The target is a DUF2118 domain-containing protein from Thermoprotei, with this sequence: MVFSTKPTEKVLRDLEEIAKYYGRTICFKEFEERPCSEVFGYLIRGDAATGITVCNERNNLCVEVQEGNTLEVVELEGNEVFFQVDIGDFVRRGSILAYIITGKGEVRSFRAHNEGYIVFIHEDPTARPMRYTLILGSGGVRVRELRGG

The starting design is a 79-residue minibinder: GSFARLIRRRRYRAPGMRVELRIYQVGPRRVALLVDVELPRPSEEARDLADAILRNTGRSLLRQGIAVVAVERTIRVVS

This is the structural model for those sequences.
Amino acid sequence: MVFSTKPTEKVLRDLEEIAKYYGRTICFKEFEERPCSEVFGYLIRGDAATGITVCNERNNLCVEVQEGNTLEVVELEGNEVFFQVDIGDFVRRGSILAYIITGKGEVRSFRAHNEGYIVFIHEDPTARPMRYTLILGSGGVRVRELRGG
Amino acid sequence: GSFARLIRRRRYRAPGMRVELRIYQVGPRRVALLVDVELPRPSEEARDLADAILRNTGRSLLRQGIAVVAVERTIRVVS
């Protein structure tokens, strides 16, 4: 039981890993930065999604939605939802998108029905239980580095 | 001195494993997160779940203005 009830030298070595929690999502329409709530509205409709770029500072990726795109709307909800994926990630059919936690702490996996890139993850701040909408792009999307030279 | 104080413990029920999150206060609005997993055989899913819990919990705390200054995950194979 040598547990350690407080952080130690290991704390200092873990700071870079923690930094990955802090990055923002930055949204664009036609090269102009726009509120991500507005951009989500275009993505959920689909017919206005061309020209949208969603950038993720956490993994240094941007997803660009091009003409001829194919987007899928995936909804999920739960008492707590712990995402396994982030914007810019590619997922295959059967990949775990999130762990859904019930009120009694039971963990269930929510898996992708189709492959694609994660274009956006939206949290509905008014829903109970918490509700999330993922936008997956299986065609007409391009991923690039946000900062990479 | 300054002891890390356990302020939250949450257990999760996942198939074939026991998972526990502990949050320690280590200063004003500063916490350390620990996830401990026990399971009968090594599993990539255990690491993925632990990381997802840490990452999502940490981001939630950040939105509340609470700094996460350390994370730790321990995966123990028990029989």
């Amino acid at each position: 039981m040598v547990f350690s009830t407080k952080p130690t030298e290991k704390v200092l070595r873990d700071l870079e890993e923690i930094a990955k929690y802090y990055g923002r999502t930055i949204c664009f329409k036609e090269f102009e930065e726009r509120p991500c709530s507005e951009v989500f509205g275009y993505l959920i409709r689909g017919d206005a999604a061309t020209g949208i770029t969603v950038c993720n500072e956490r993994n240094n990726l941007c997803v660009e939605v091009q003409e001829g795109n194919t987007l899928e709307v995936v909804e999920l909800e739960g008492n707590e939802v712990f995402f396994q994926v982030d914007i810019g990630d590619f997922v295959r059919r059967g990949s775990i998108l999130a762990y859904i936690i019930t009120g009694k702490g039971e963990v269930r996996s929510f898996r992708a029905h189709n492959e694609g890139y994660i274009v956006f993850i939206h949290e509905d701040p008014t829903a109970r239980p918490m509700r999330y909408t993922l936008i997956l792009g299986s065609g007409g999307v391009r991923v690039r580095e946000l900062r990479g030279g | 001195g300054s002891f890390a104080r356990l302020i939250r413990r949450r257990r999760y029920r996942a198939p074939g494993m026991r998972v526990e999150l502990r949050i320690y206060q280590v200063g004003p609005r500063r916490v350390a997160l620990l996830v401990d997993v026990e399971l009968p055989r090594p599993s990539e899913e255990a690491r993925d779940l632990a990381d997802a819990i840490l990452r999502n919990t940490g981001r939630s705390l950040l939105r509340q203005g609470i700094a996460v200054v350390a994370v730790e995950r321990t995966i123990r194979v028990v029989s």

The site has two parts. The target's strands present Phe82, Tyr99, Ile101 and Val107, with Glu80 and Glu106 alongside, while a helical region offers Glu17, Ile18, Tyr21 and Tyr22. The binder's first strand pairs with the target's backbone, its helix spans both parts, and its fourth strand meets the helical region. Every structure here is computed, and each substitution's effect is inferred from a prediction of the interface rather than measured.

What happens when G58F puts an aromatic ring on the binder's helix?

The variant ranks far lower than the starting design, which is kept. Gly58 only grazes the target's Tyr21, and phenylalanine finds no steady contact. The pose shifts, and the binder's Arg73 loses its salt bridge to the target's Glu17, suggesting that the ring does not fit the original arrangement.

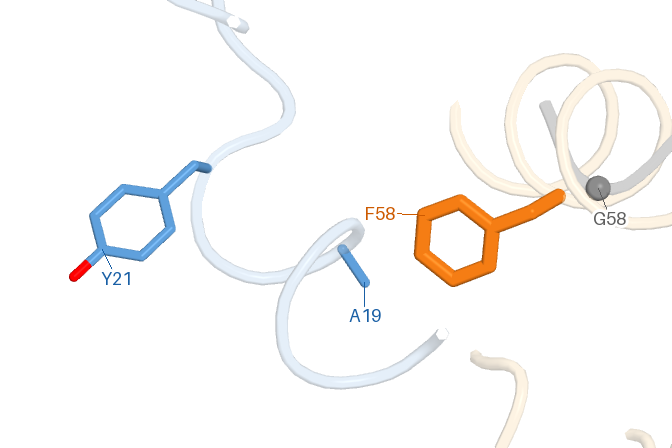
G58F is shown near the target's Ala19 and Tyr21, with the old residue in gray, the new one in orange and target residues in blue. Throughout, dashed lines are the polar contacts of just the one model drawn; only those that persist from model to model count as bonds in the text.

How does L62A, a turn further along that helix, compare?

It is expected to help, and it is carried forward. Both leucine and alanine rest against the target's Tyr22, while the binder's Glu45 loses a salt bridge to the target's Arg111. A smaller side chain may let the helix settle more comfortably, although the contacts do not show why.

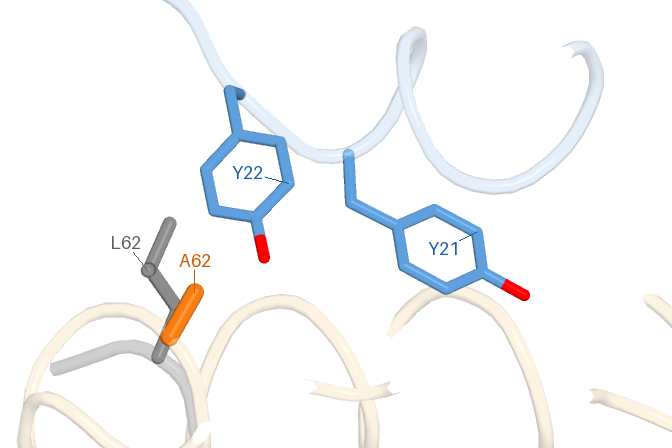
L62A is shown with the target's Tyr21 and Tyr22.

What do A52W in the helix and R73H in the fourth strand do together?

They score far below the best design so far and are dropped. Ala52 sat against the target's Tyr99 and Arg73 paired with its Glu17, but the variant cannot be placed reliably at all. Tryptophan could crowd the interface, and mostly neutral histidine is a poor partner for glutamate. Either could be responsible.

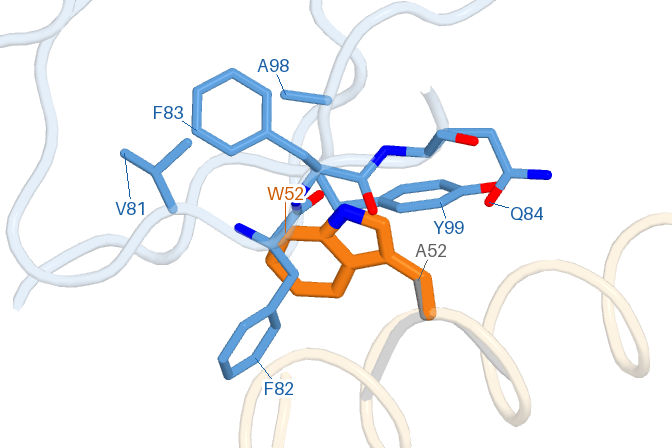
A52W, laid onto the earlier design's pose, is shown with target residues including Phe82, Gln84 and Tyr99.

Does shortening an acidic side chain in the third strand, E38D, matter?

The substitution is predicted to improve binding and joins L62A in the best design so far. Neither glutamate nor aspartate makes steady contact with the target, so the interface offers no explanation.

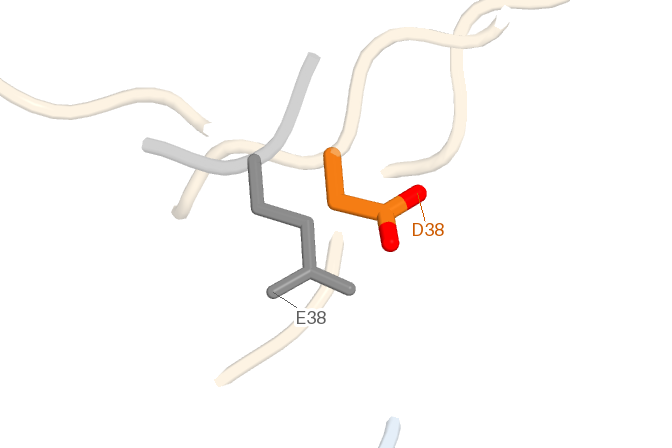
E38D is shown, with no target residue close enough to draw.

What follows from pairing P40T, in a loop, with A70I, in the fourth strand?

The pair ranks higher, and both are kept. Position 40 has no lasting target contact either way, and position 70 only brushes the target's Ile18 before and after. Elsewhere, the binder's Tyr12 and Arg13 gain packing against the target's Glu80 and Glu106, respectively. The binder's Ala14 leaves the target's Val107, and its Val68 loses a backbone hydrogen bond to the target's Tyr22. The benefit may be indirect and cannot be assigned to one substitution.

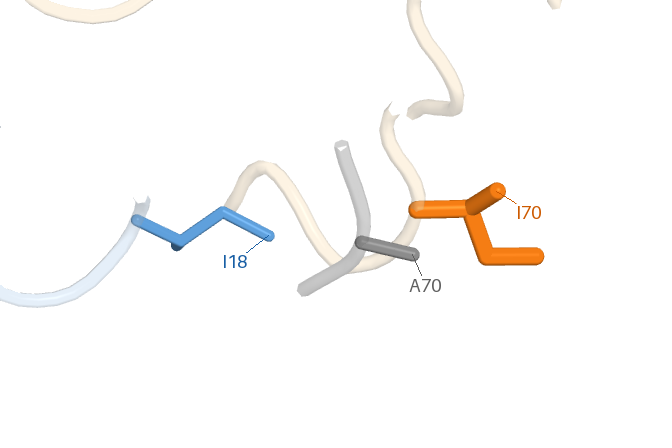
A70I is shown with the target's Ile18.

The binder's Arg59, in the helix, lies against the target's Tyr21 and Arg58, close to a like charge. How does R59F fare?

It is expected to reduce affinity sharply and is set aside. Phenylalanine still touches the target's Arg58 but trades Tyr21 for Ile18. The pose shifts, bringing in the target's Pro7 and Val11, while the binder's Ala62 and Val68 leave Tyr21 and its Val71 leaves Ile18. The new contacts apparently do not replace the old packing.

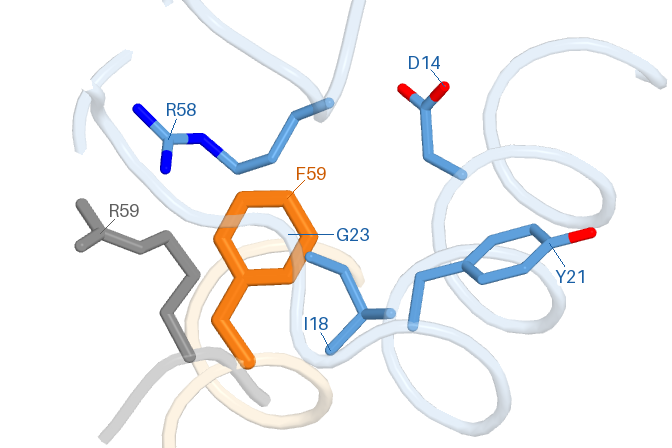
R59F is shown with target residues including Ile18, Tyr21 and Arg58.

And if R59E reverses the charge there?

This variant ranks far lower, so arginine stays. Glutamate keeps the packing on the target's Tyr21 and Arg58 and forms a salt bridge with the latter, but it also lies near the target's Asp86. That repulsion may contribute: a side chain has to suit all its neighbours.

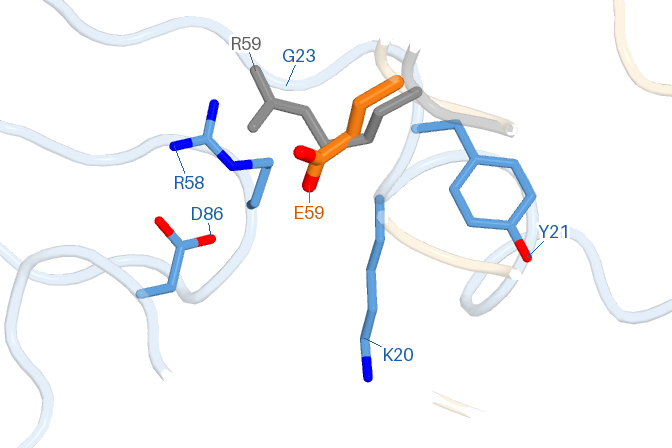
R59E is shown with target residues including Tyr21, Arg58 and Asp86.

What is the effect of R13H in the first strand combined with L34A in the third?

The ranking is about the same, and neither is adopted. Histidine keeps Arg13's backbone hydrogen bonds to the target's Gly105 and Val107 and its packing on Glu106. It loses the Glu106 salt bridge but adds a hydrogen bond to the target's Lys104 backbone and packing on Gly105. Position 34 has no steady target contact in either form.

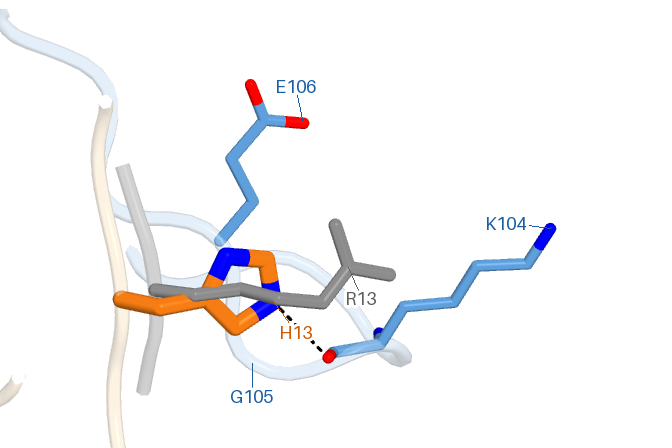
R13H is shown with the target's Lys104, Gly105 and Glu106.

What about R13K on its own?

It scores roughly level with the best design so far, which stands. Lysine preserves the backbone pairing and the packing on the target's Glu106 without the salt bridge, so that bridge seems dispensable.

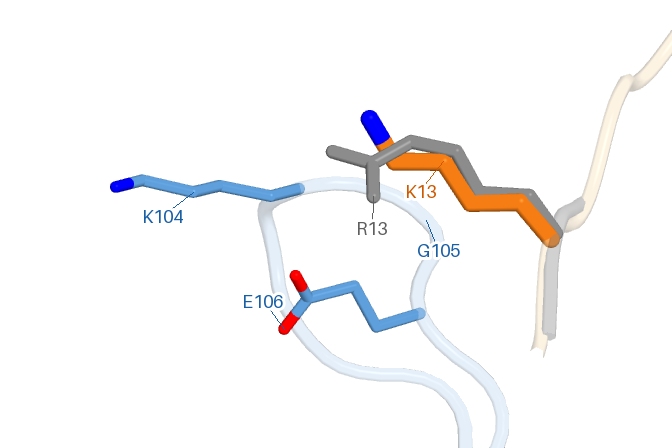
R13K is shown with the target's Lys104, Gly105 and Glu106.

How does the design respond to R11K in the first strand together with A62L in the helix?

The combination is expected to hurt and is not kept. Either residue at position 11 just skims the target's Gly105. Leucine, like alanine, contacts the target's Tyr21 and Tyr22, but the pose moves and the binder's Val68 loses Tyr21. This agrees with the earlier preference for Ala62, though the lysine could also contribute.

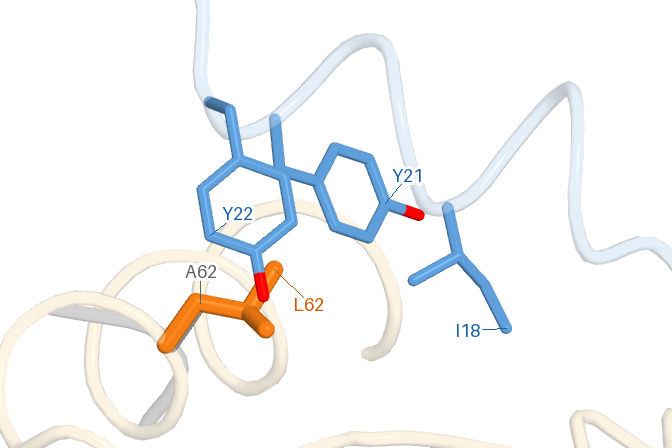
A62L is shown with the target's Ile18, Tyr21 and Tyr22.

What does Y12F, which removes a hydroxyl from the first strand, change?

It is predicted to impair binding, so tyrosine remains. Tyr12 packs against the target's Glu80, Phe82 and Ile101 and hydrogen-bonds to Glu80. Phenylalanine keeps Phe82 and Ile101 and reaches Val107, but loses Glu80. The pose shifts, and the binder's Ala62 and Val68 leave the target's Tyr21. The hydroxyl probably helps hold the binder in position.

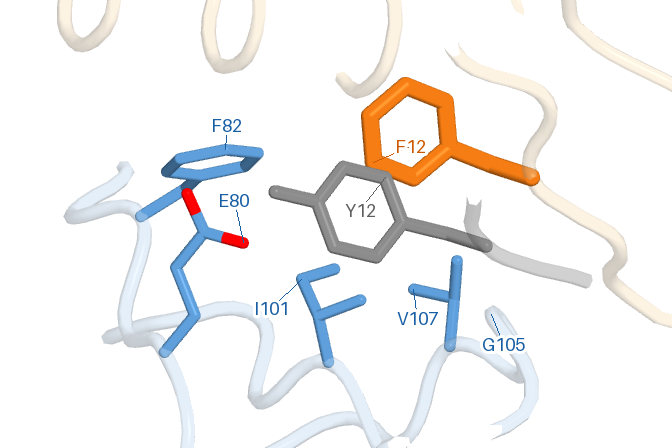
Y12F is shown with target residues including Glu80, Phe82, Ile101 and Val107.

Where does R10I, on the same strand, rank?

It ranks far lower and is dropped. The binder's Arg10 formed a salt bridge with the target's Glu80 at the start but now only grazes it, and isoleucine makes no steady contact. The binder's Ala62 also loses the target's Tyr21, and its Arg73 loses Glu17. A positive charge near Glu80 may matter, but so light a contact does not explain the size of the drop.

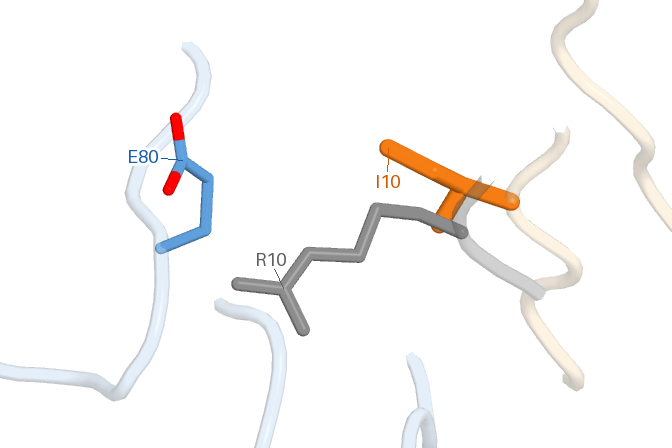
R10I is shown with the target's Glu80.

What happens with N56H in the middle of the helix?

It scores below the best design so far, which keeps asparagine. Asn56 rests on the target's Phe82 and hydrogen-bonds to its Phe83 backbone. Histidine retains Phe82 but bonds to the target's Val81 backbone instead, the pose shifts, and the binder's Arg73 parts from Glu17. Asparagine's compact amide seems better matched to this strand edge.

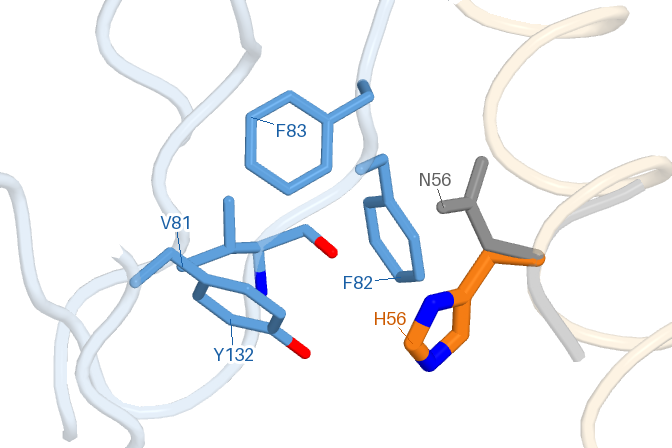
N56H is shown with the target's Val81, Phe82, Phe83 and Tyr132.

How does R73N in the fourth strand turn out?

It is expected to reduce affinity and is discarded. Short, neutral asparagine has no steady target contact where arginine bridged to Glu17. The pose shifts and the binder's Val68 leaves the target's Tyr21, although its Arg59 gains a salt bridge to the target's Asp86. The Glu17 pairing probably steadies this end of the interface.

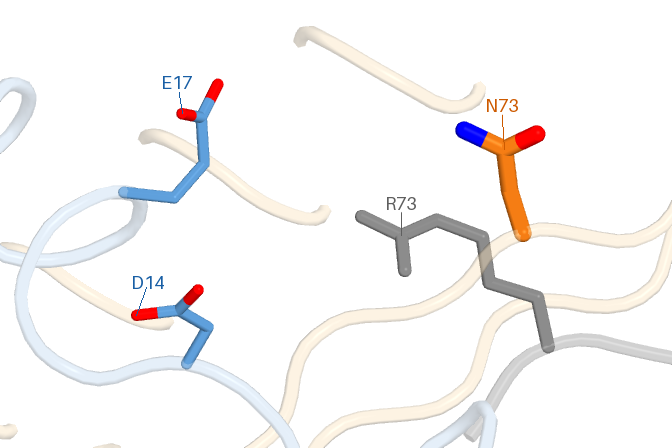
R73N is shown with the target's Asp14 and Glu17.

What does Y12K do in the first strand?

It ranks far lower and is not kept. Tyrosine's contacts with the target's Glu80, Phe82 and Ile101 give way to a complex with no dependable pose. Lysine could in principle pair with Glu80, but a flexible, charged chain is probably a poor substitute for a ring on this hydrophobic patch.

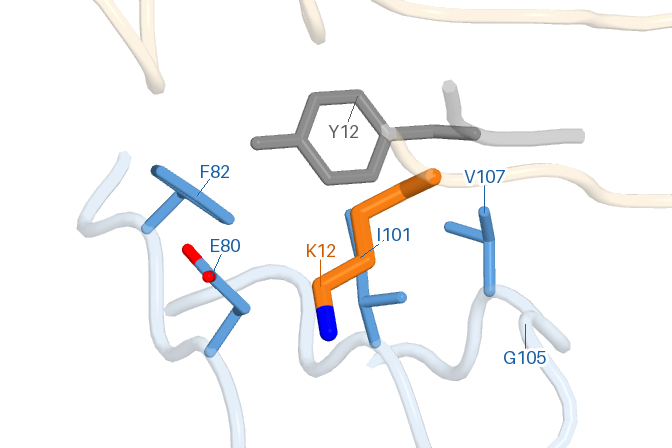
Y12K is shown with target residues including Glu80, Phe82 and Ile101.

How does R59Y in the helix compare with arginine?

Tyrosine is expected to hurt, though less than phenylalanine or glutamate, and arginine stays. It keeps the packing on the target's Tyr21 and Arg58 and hydrogen-bonds to the latter, while the binder's Arg13 loses packing on the target's Glu106. All three replacements remove a positive charge, which may be useful near the target's Asp86, but the contacts do not settle this.

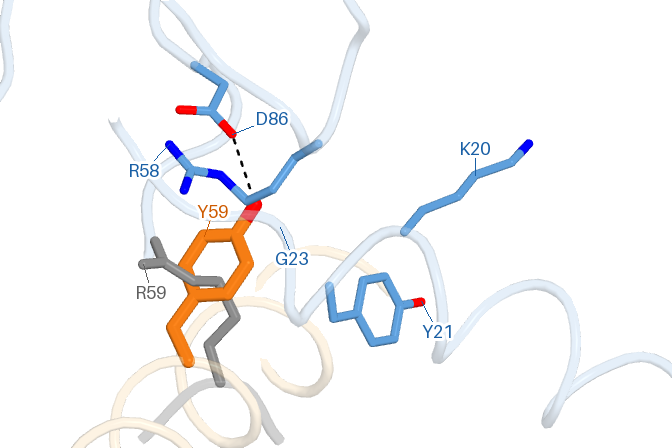
R59Y is shown with target residues including Tyr21, Arg58 and Asp86.

What comes of R13E, a charge reversal in the first strand?

The variant ranks lower and is set aside. The backbone bonds to the target's Gly105 and Val107 survive, but both the packing and the salt bridge with Glu106 go. The pose shifts and the binder's Arg73 loses the target's Glu17. Since lysine was tolerated without the bridge, repulsion from Glu106 or the lost packing is the likelier cause.

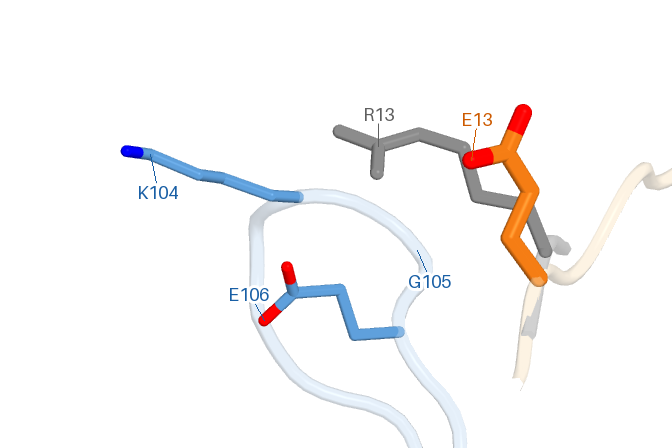
R13E is shown with the target's Lys104, Gly105 and Glu106.

What do N56K in the helix and I70A in the fourth strand do together?

They are predicted to impair binding severely, and neither is kept. Like histidine, Lys56 stays on the target's Phe82 but moves its hydrogen bond from the Phe83 backbone to Val81. Position 70 still only brushes the target's Ile18, and the binder's Ala52 loses the target's Tyr99. The two effects cannot be separated.

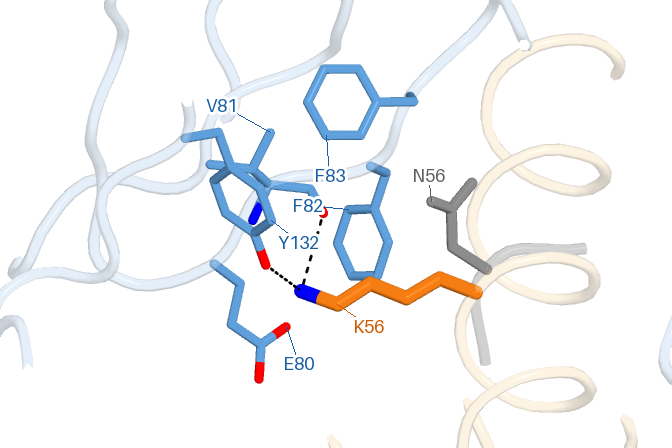
N56K is shown with target residues including Val81, Phe82 and Phe83.

How does Y12I, a branched hydrophobic residue in the first strand, fare?

It scores far below the best design so far and is dropped. Isoleucine loses the hydrogen bond to the target's Glu80 and makes only glancing contact with its Phe82, Ile101 and Val107. The pose shifts, and the binder's Ala62 leaves the target's Tyr21. With phenylalanine costing less than isoleucine or lysine, both the ring and the hydroxyl appear to matter.

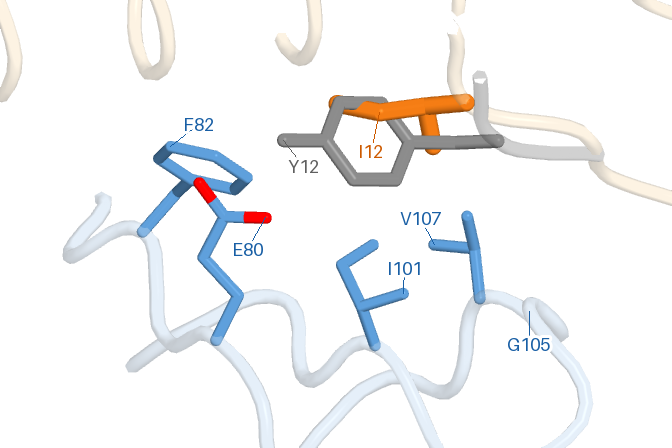
Y12I is shown with target residues including Glu80, Phe82, Ile101 and Val107.

The best design overall comes from the fifth round and carries E38D, P40T, L62A and A70I. It ranks far higher than the start, with a confidently predicted interface, and its sequence is: GSFARLIRRRRYRAPGMRVELRIYQVGPRRVALLVDVDLTRPSEEARDLADAILRNTGRSLARQGIAVVIVERTIRVVS

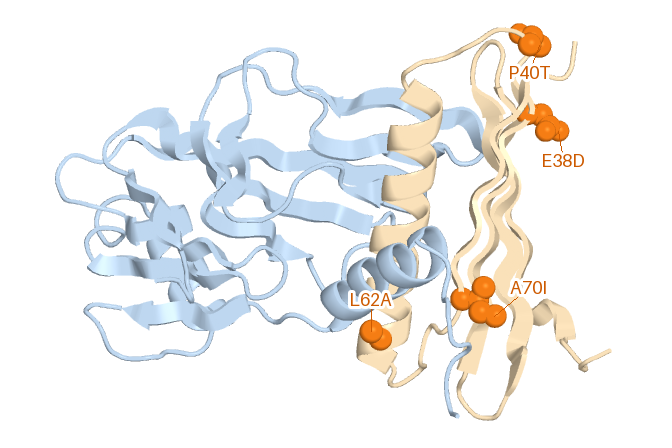
The final complex is shown with the target in pale blue, the binder in pale orange and the side chains that differ from the start as orange spheres.

Against the target's strands, the predictions favor tyrosine at binder position 12, covering Phe82 and Ile101 and bonding to Glu80, and asparagine at 56, reaching the Phe83 backbone. Binder position 13 pairs through its backbone and accepts arginine, lysine and apparently histidine. The binder's Leu49, Ala52 and Ile53 supply further hydrophobic packing, though none was tested alone.

Against the target's helical region, they favor small residues at binder positions 58 and 62, arginine at 59 on Tyr21, and arginine at 73 opposite Glu17. They also favor keeping the binder's Arg10 and adopting Asp38 and the Thr40 and Ile70 pair, despite little direct contact. What they disfavor is bulk at 58 or 62, glutamate at 13 or 59, an aromatic ring at 59, and the loss of Tyr12's ring or hydroxyl.